Client: The target is small ribosomal subunit protein bS6 from Bacillota: MAKVNAKYEAMVVFSLAKGEDAVKELIEKFKAQIEENATLESVDESWGKRKLAYPINDELDGYYVIYTFESTPAYPAEFTRKVNITDGVLRSLVTVK

The starting nanobody, numbered sequentially along its chain, is: QVQLVESGGGLVQAGGSLRLSCAASGYISSDAGMGWFRQAPGKEREGVAAMLDGLALILYADSVKGRFTISRDKGKNTVYLQMDSLKPEDTATYYCAAIVATPSGVSVRHWGQGTQVTVSS

Predicted complex (target, then binder):
């Protein structure tokens, strides 16, 4: 029978408007949320700060983070919902591996 | 099933221009990315341009910066590659791809069939 759990990659683009310390706090916030609801595999910051292809809220740069985790199919939607209502998040996308 | 159909390839003189098109069909998340890759005979397939506009991200290979432009028509779910100032070394099969960003770079989820671009001197 098909597996309930799958692996997901979530890319989140954080605002730098309140500085890098605020980004670090948000990175850890979502890391902790994933650890509570899924099996976290990695938090990757190698993309880091990048110029946005278009301004978002008059911001020209964003900080790109990829979370990799394993969860039931229900959790990616909940993650997306929480991310979308969080101040300091510019964009997000979750894909199945 | 996602299907990607390239068009616009052909033969062109060096210094000329071509515009490639990629029509996507099937289910693709509105935030999924699209990219262009190319493969010349005897070489590995390489990334040319990538667009994840839902993440405000556009990437170009150094060899094409300033000459190639990736864009999209959201109303038609079509991605374009405008290729200007073409050189013989741009000769390759060009592939449209559905992509995602990963820690190691851009990863391809689905490939198109490819369209041939030949630039003569």

Consultant: All structures and outcomes here are computed predictions, with no experimental test behind them.

Client: What happens with Gly54 to Asn, in the binder's CDR2?

Consultant: Gly54 only grazes the target's Tyr54 and Arg91. Predicted binding is about the same. Asn54 hydrogen-bonds to that arginine through its backbone, with no evident benefit, so the starting design remains the incumbent, the best so far.

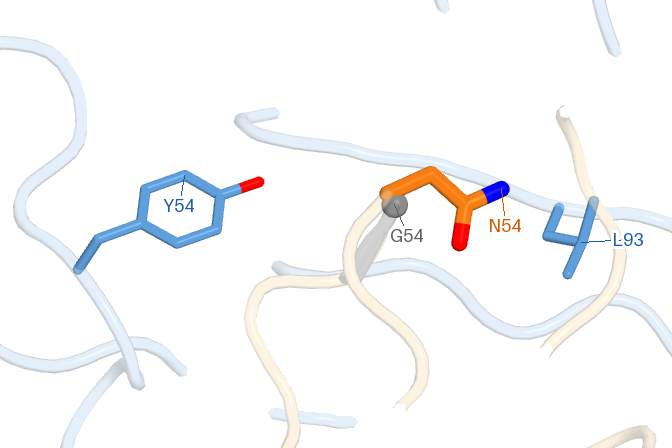
Gly54 to Asn near the target's Tyr54 and Leu93, with the old residue gray, the new one orange and target residues blue. Dashes in these pictures mark polar contacts in a single prediction; the text follows the consensus of the predictions, so the two can differ.

Client: And Arg109 to Glu, in CDR3?

Consultant: Arg109 brushes the target's Glu9, Val96 and Lys97. Reversing its charge brings neither a predicted gain nor a loss. The pose shifts and Glu109 finds no steady partner, suggesting a peripheral position. Arginine stays.

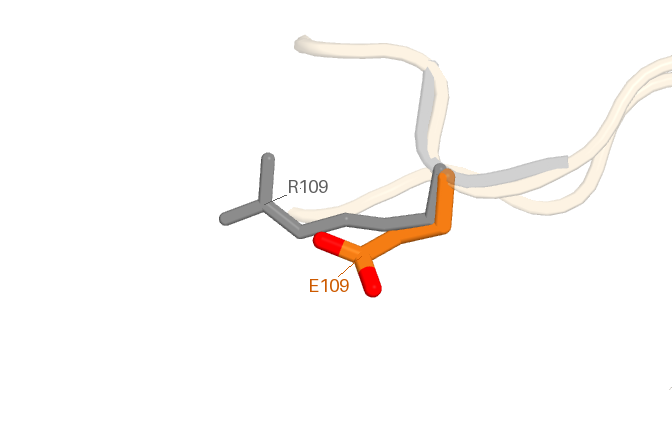
Arg109 to Glu, with the old binder laid onto the new pose and no target residue close enough to draw.

Client: What about Leu59 to Pro?

Consultant: Leu59, in CDR2, rests against the target's Trp47. This is a far poorer predicted binder, with no reliable pose. Proline lacks leucine's reach and its backbone NH, so it may disturb both the packing and the local fold.

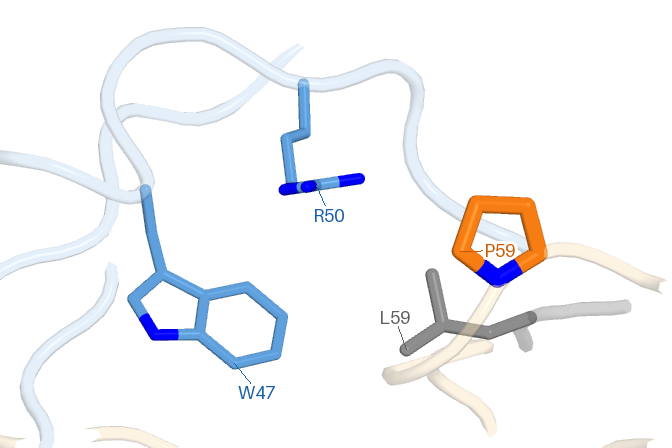
Leu59 to Pro, laid onto the earlier pose, with the target's Trp47 and Arg50.

Client: How does Ala56 to Ile fare?

Consultant: Ala56, also in CDR2, nestles against the target's Leu52 and Tyr54, while its backbone hydrogen-bonds to the backbone of the target's Ala53 and to Tyr64. The predicted loss is large. The model cannot place this design confidently; probably a branched side chain is too bulky where the backbones meet so closely.

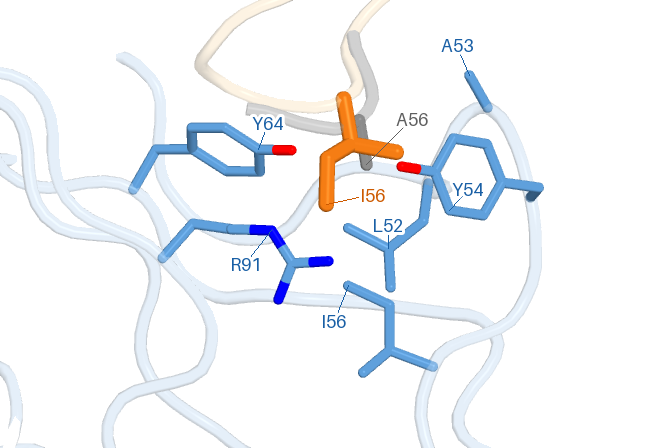
Ala56 to Ile among the target's Leu52, Ala53, Tyr54 and Tyr64.

Client: Suppose we change Leu59 to Gln?

Consultant: That replaces the leucine lying on the target's Trp47, and gives a poorer predicted binder. No dependable pose emerges. A polar amide may be a weak substitute for leucine's nonpolar fit against the ring.

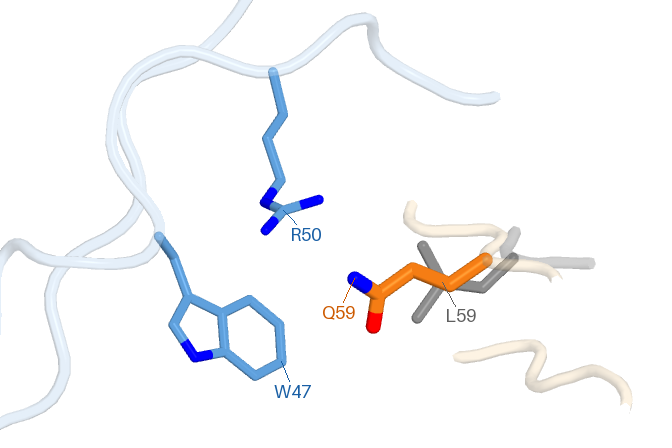
Leu59 to Gln beside the target's Trp47 and Arg50.

Client: What about Asp53 to Gly, Ala56 to Gly and Ile58 to Gly together?

Consultant: Asp53's backbone bonds to the target's Tyr54, Ala56 sits against its Leu52 and Tyr54, and Ile58 covers its Ala53. Together the changes cause a large predicted loss. The pose is uncertain. Glycines remove packing surface and may loosen CDR2, though no single change can be blamed.

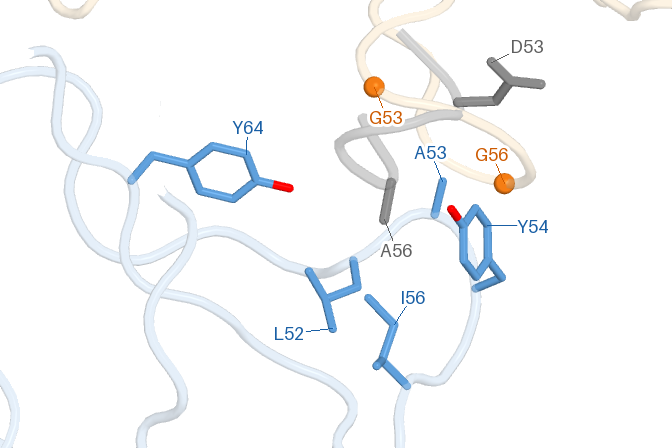
Ala56 to Gly and Asp53 to Gly, laid onto the earlier pose, near the target's Leu52, Ala53 and Tyr54.

Client: And Asp53 to Glu?

Consultant: Asp53 meets the target's Tyr54 through a backbone hydrogen bond. This design is a better predicted binder and becomes the incumbent. Glu53 keeps the same bond and charge on a longer side chain, so the contacts leave the gain unexplained.

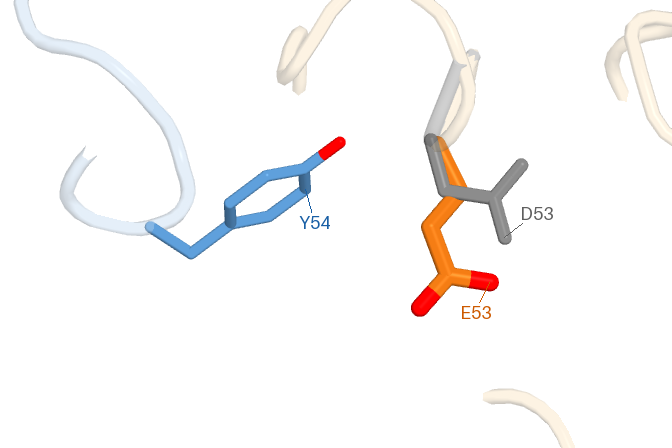
Asp53 to Glu beside the target's Tyr54.

Client: What does Leu59 to Ile do?

Consultant: It swaps the leucine on the target's Trp47 for an isomer, at a predicted loss. Ile59 still touches the ring. Since proline and glutamine also lose, leucine's particular shape may matter beyond its hydrophobicity.

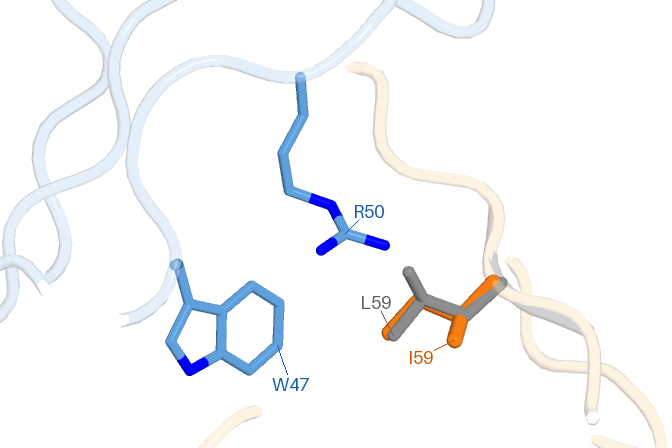
Leu59 to Ile with the target's Trp47 and Arg50.

Client: How about Asp31 to Thr, Gly54 to Ala and Pro103 to Ala?

Consultant: Asp31, in CDR1, lies against the target's Leu93; Gly54 skims its Tyr54 and Arg91; Pro103, in CDR3, touches its Glu9 and Ile66. Predicted binding is essentially unchanged, and the incumbent stands. Thr31 and Ala54 keep their predecessors' contacts, while Ala103 retains only Ile66. These positions seem tolerant, unless the effects cancel.

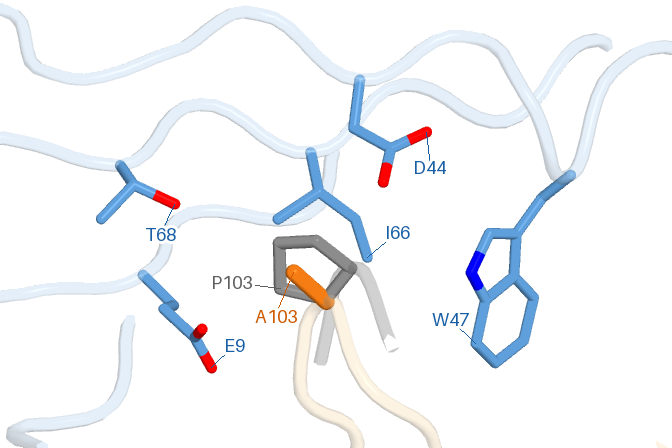
Pro103 to Ala near the target's Glu9, Trp47 and Ile66.

Client: And Gly54 to Ala, Thr102 to Arg and Pro103 to Ala?

Consultant: Gly54 and Pro103 start as just described, and in the incumbent Thr102 leans on the target's Glu9. The combination brings a predicted gain, and all three changes carry forward. Arg102 reaches a hydrogen bond with the target's Thr95. Ala103 stays on Ile66 and bonds to Glu9 through its backbone, while Ala54 just skims Arg91. Both alanines appear in the preceding neutral design, which points toward the arginine without isolating it.

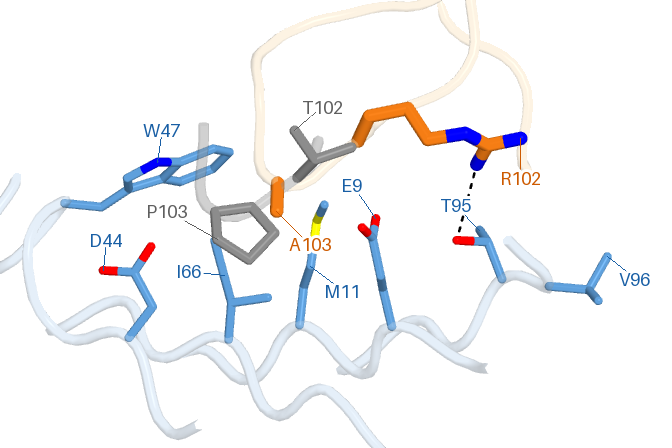
Pro103 to Ala and Thr102 to Arg near the target's Glu9, Ile66 and Thr95.

Client: What happens with Ala56 to Arg?

Consultant: Ala56 still fits against the target's Leu52 and Tyr54, with backbone bonds to Ala53 and Tyr64. The result is a far poorer predicted binder. Arg56 keeps those contacts, bonds to the target's Tyr54 backbone and reaches its Ile56 and Arg91, bringing positive charges together. The binder's Glu53 loses its bond to Tyr54, and its Leu55 leaves Ser92. Crowding is the likely cause, perhaps worsened by repulsion.

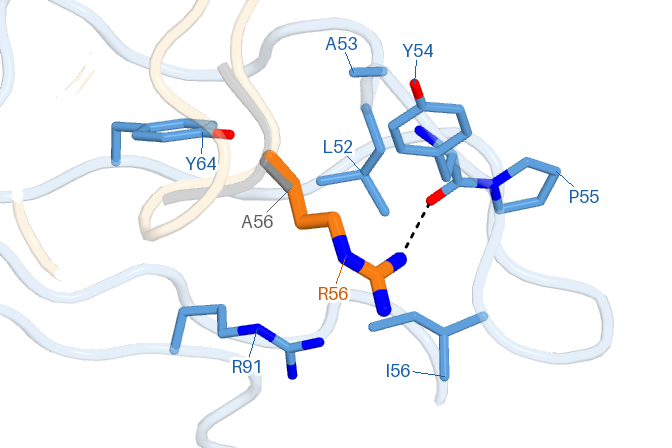
Arg56 in place of alanine among the target's Leu52, Tyr54, Ile56 and Arg91.

Client: And Arg102 to Ile?

Consultant: Arg102 hydrogen-bonds to the target's Thr95. Replacing it is a predicted loss. Ile102 settles against the target's Glu9 and bonds to it through the backbone, but the Thr95 link is gone. A long polar side chain seems to suit this spot better.

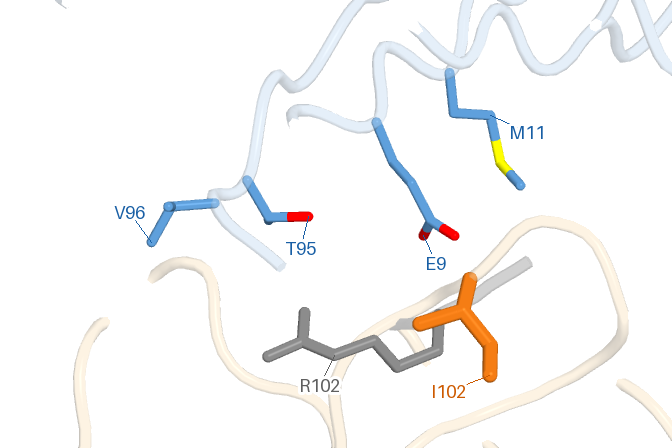
Arg102 to Ile near the target's Glu9, Thr95 and Val96.

Client: What about Glu53 to Asp, Ala56 to Tyr and Ala101 to Thr?

Consultant: Glu53's backbone bonds to the target's Tyr54, Ala56 adjoins its Leu52 and Tyr54, and Ala101, in CDR3, touches its Met11. A large predicted loss follows. There is no trustworthy pose to inspect. Bulk at binder position 56 is a plausible cause, but this design cannot separate the changes.

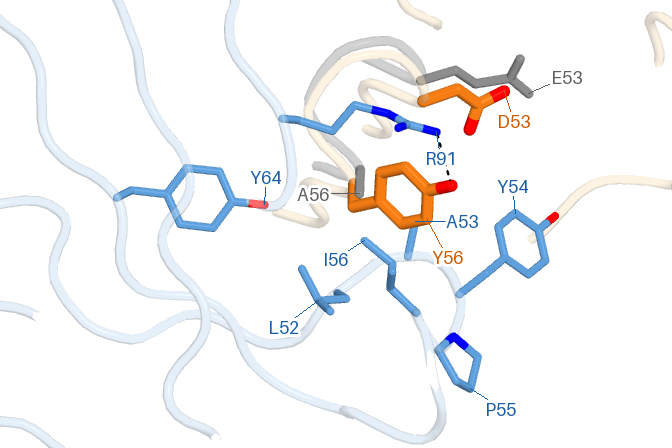
Ala56 to Tyr and Glu53 to Asp near the target's Leu52, Ala53 and Tyr54.

Client: How does Leu55 to Tyr do?

Consultant: Leu55, in CDR2, contacts the target's Met11, Ser92 and Leu93, with a backbone bond to Tyr64. Tyrosine makes a much poorer predicted binder. It keeps that bond and touches Met11, Tyr64 and Leu93, but the binder's Arg102 loses its bond to Thr95. The larger side chain may fit this hydrophobic patch badly enough to unsettle CDR3.

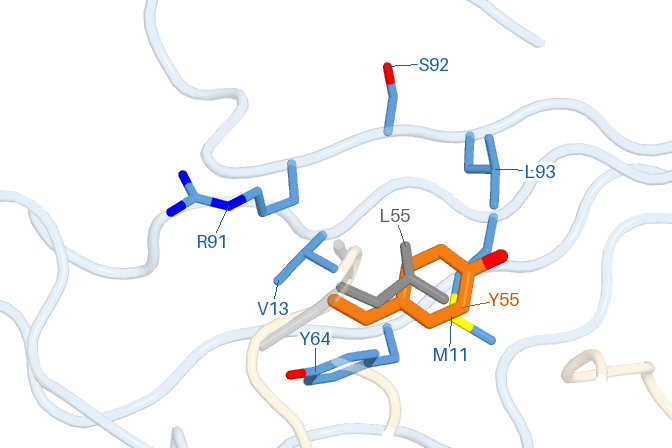
Leu55 to Tyr among the target's Met11, Tyr64 and Leu93.

Client: And Ala56 to Tyr by itself?

Consultant: The alanine has its usual contacts with the target's Leu52, Ala53, Tyr54 and Tyr64. Again the predicted loss is large. Tyr56 keeps the Ala53 bond, touches the target's Tyr54 and Ile56, and bonds to Arg91, but gives up Leu52 and Tyr64. The binder's Glu53 and Leu55 lose the same contacts as with arginine here. Size therefore looks like the shared problem, whatever the charge.

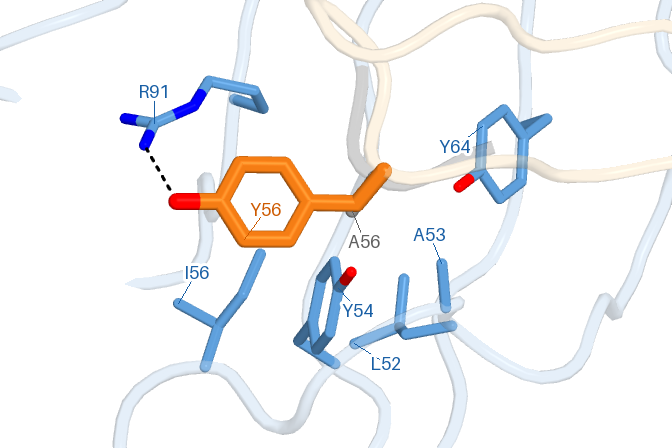
Ala56 to Tyr near the target's Ala53, Tyr54, Ile56 and Arg91.

Client: What if Ala56 to Tyr comes with Leu57 to Thr and Leu59 to Met?

Consultant: Beside Ala56 and its backbone bonds, Leu57 lies against the target's Trp47 and Tyr64, while Leu59 now only brushes its Arg50. This is a far poorer predicted binder, and its placement is unresolved. Tyr56 alone causes a large loss, so little can be inferred about the other changes.

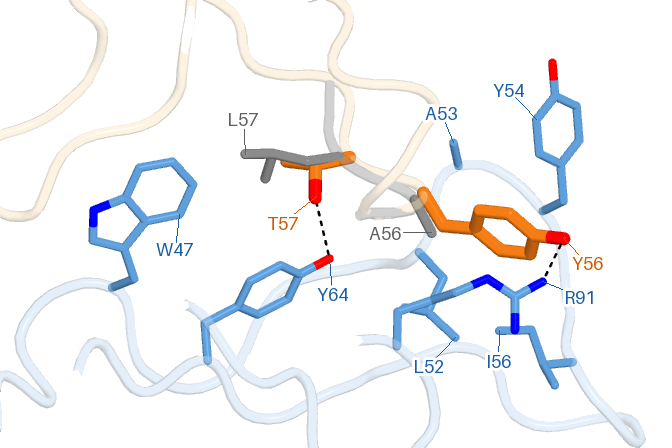
Ala56 to Tyr and Leu57 to Thr near the target's Trp47, Tyr54 and Tyr64.

Client: What about Leu57 to Phe?

Consultant: Leu57 packs against the target's aromatic Trp47 and Tyr64. Phenylalanine comes out as a poorer predicted binder. It keeps both partners and adds the target's Arg50, so lost contacts are not the explanation; perhaps the rigid ring fits less well.

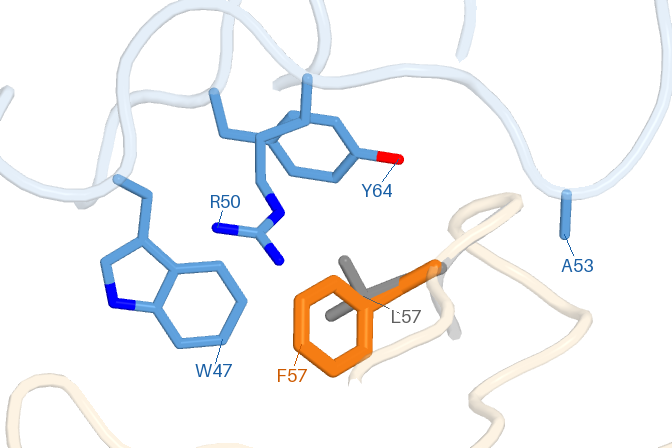
Leu57 to Phe among the target's Trp47, Arg50 and Tyr64.

Client: And Leu55 to Arg?

Consultant: This replaces the leucine on the target's Met11, Ser92 and Leu93. The predicted loss is large, and no convincing pose remains. Like tyrosine, arginine is bigger and more polar than leucine, and burying its charge here would probably be costly.

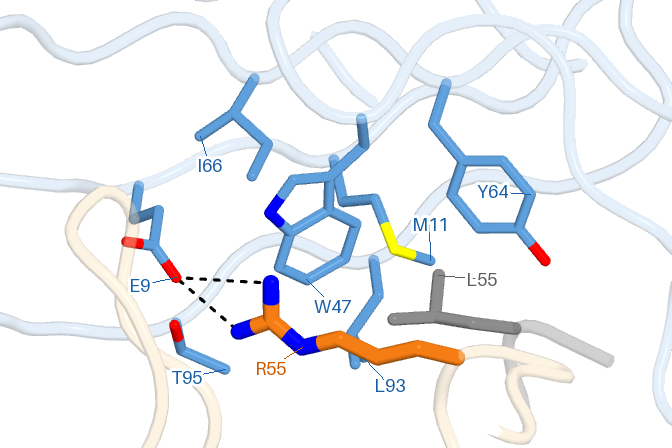
Leu55 to Arg near the target's Met11, Tyr64 and Leu93.

Client: What does Ala101 to Pro do?

Consultant: Ala101 rests on the target's Met11. Proline yields a predicted gain and enters the incumbent. Pro101 touches both Met11 and Leu93, the binder's Val100 packs against Thr95, and its Arg102 adds a bond to the backbone of Val96. The ring probably supplies nonpolar surface while steadying CDR3.

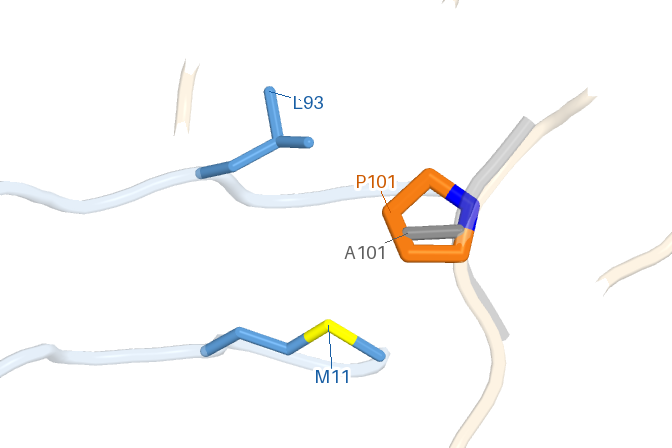
Ala101 to Pro with the target's Met11 and Leu93.

Client: Which design is best overall?

Consultant: The one with Pro101: QVQLVESGGGLVQAGGSLRLSCAASGYISSDAGMGWFRQAPGKEREGVAAMLEALALILYADSVKGRFTISRDKGKNTVYLQMDSLKPEDTATYYCAAIVPRASGVSVRHWGQGTQVTVSS

It carries Asp53 to Glu, Gly54 to Ala, Ala101 to Pro, Thr102 to Arg and Pro103 to Ala. It is a far better predicted binder than the start, although confidence in its interface is only moderate.

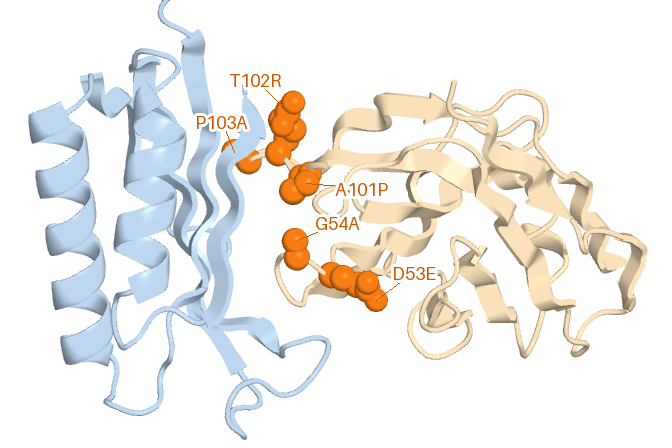
The final complex, with the target pale blue, the binder pale orange and side chains that differ from the start as orange spheres.

Client: So what does this target want from a binder?

Consultant: The predictions favor a close-fitting CDR2. Ala56 leaves room for backbone bonds to the target's Ala53 and Tyr64, Leu55 covers its Met11 and Leu93, and Leu57 meets its Trp47 and Tyr64. Glutamate is preferred to aspartate at binder position 53, and leucine at 59, despite its fading contact.

In CDR3, they favor Pro101 on the same Met11 and Leu93 patch, and long, polar Arg102 reaching the target's Thr95 and Val96, with Ala103 accommodated beside Glu9 and Ile66. Binder positions 31, 54 and 109 appear more forgiving.

They disfavor anything bulky at binder position 56, large or charged replacements at 55, phenylalanine at 57, proline at 59 and a glycine-rich CDR2. On this surface, extra contacts appear to help only when the existing fit survives.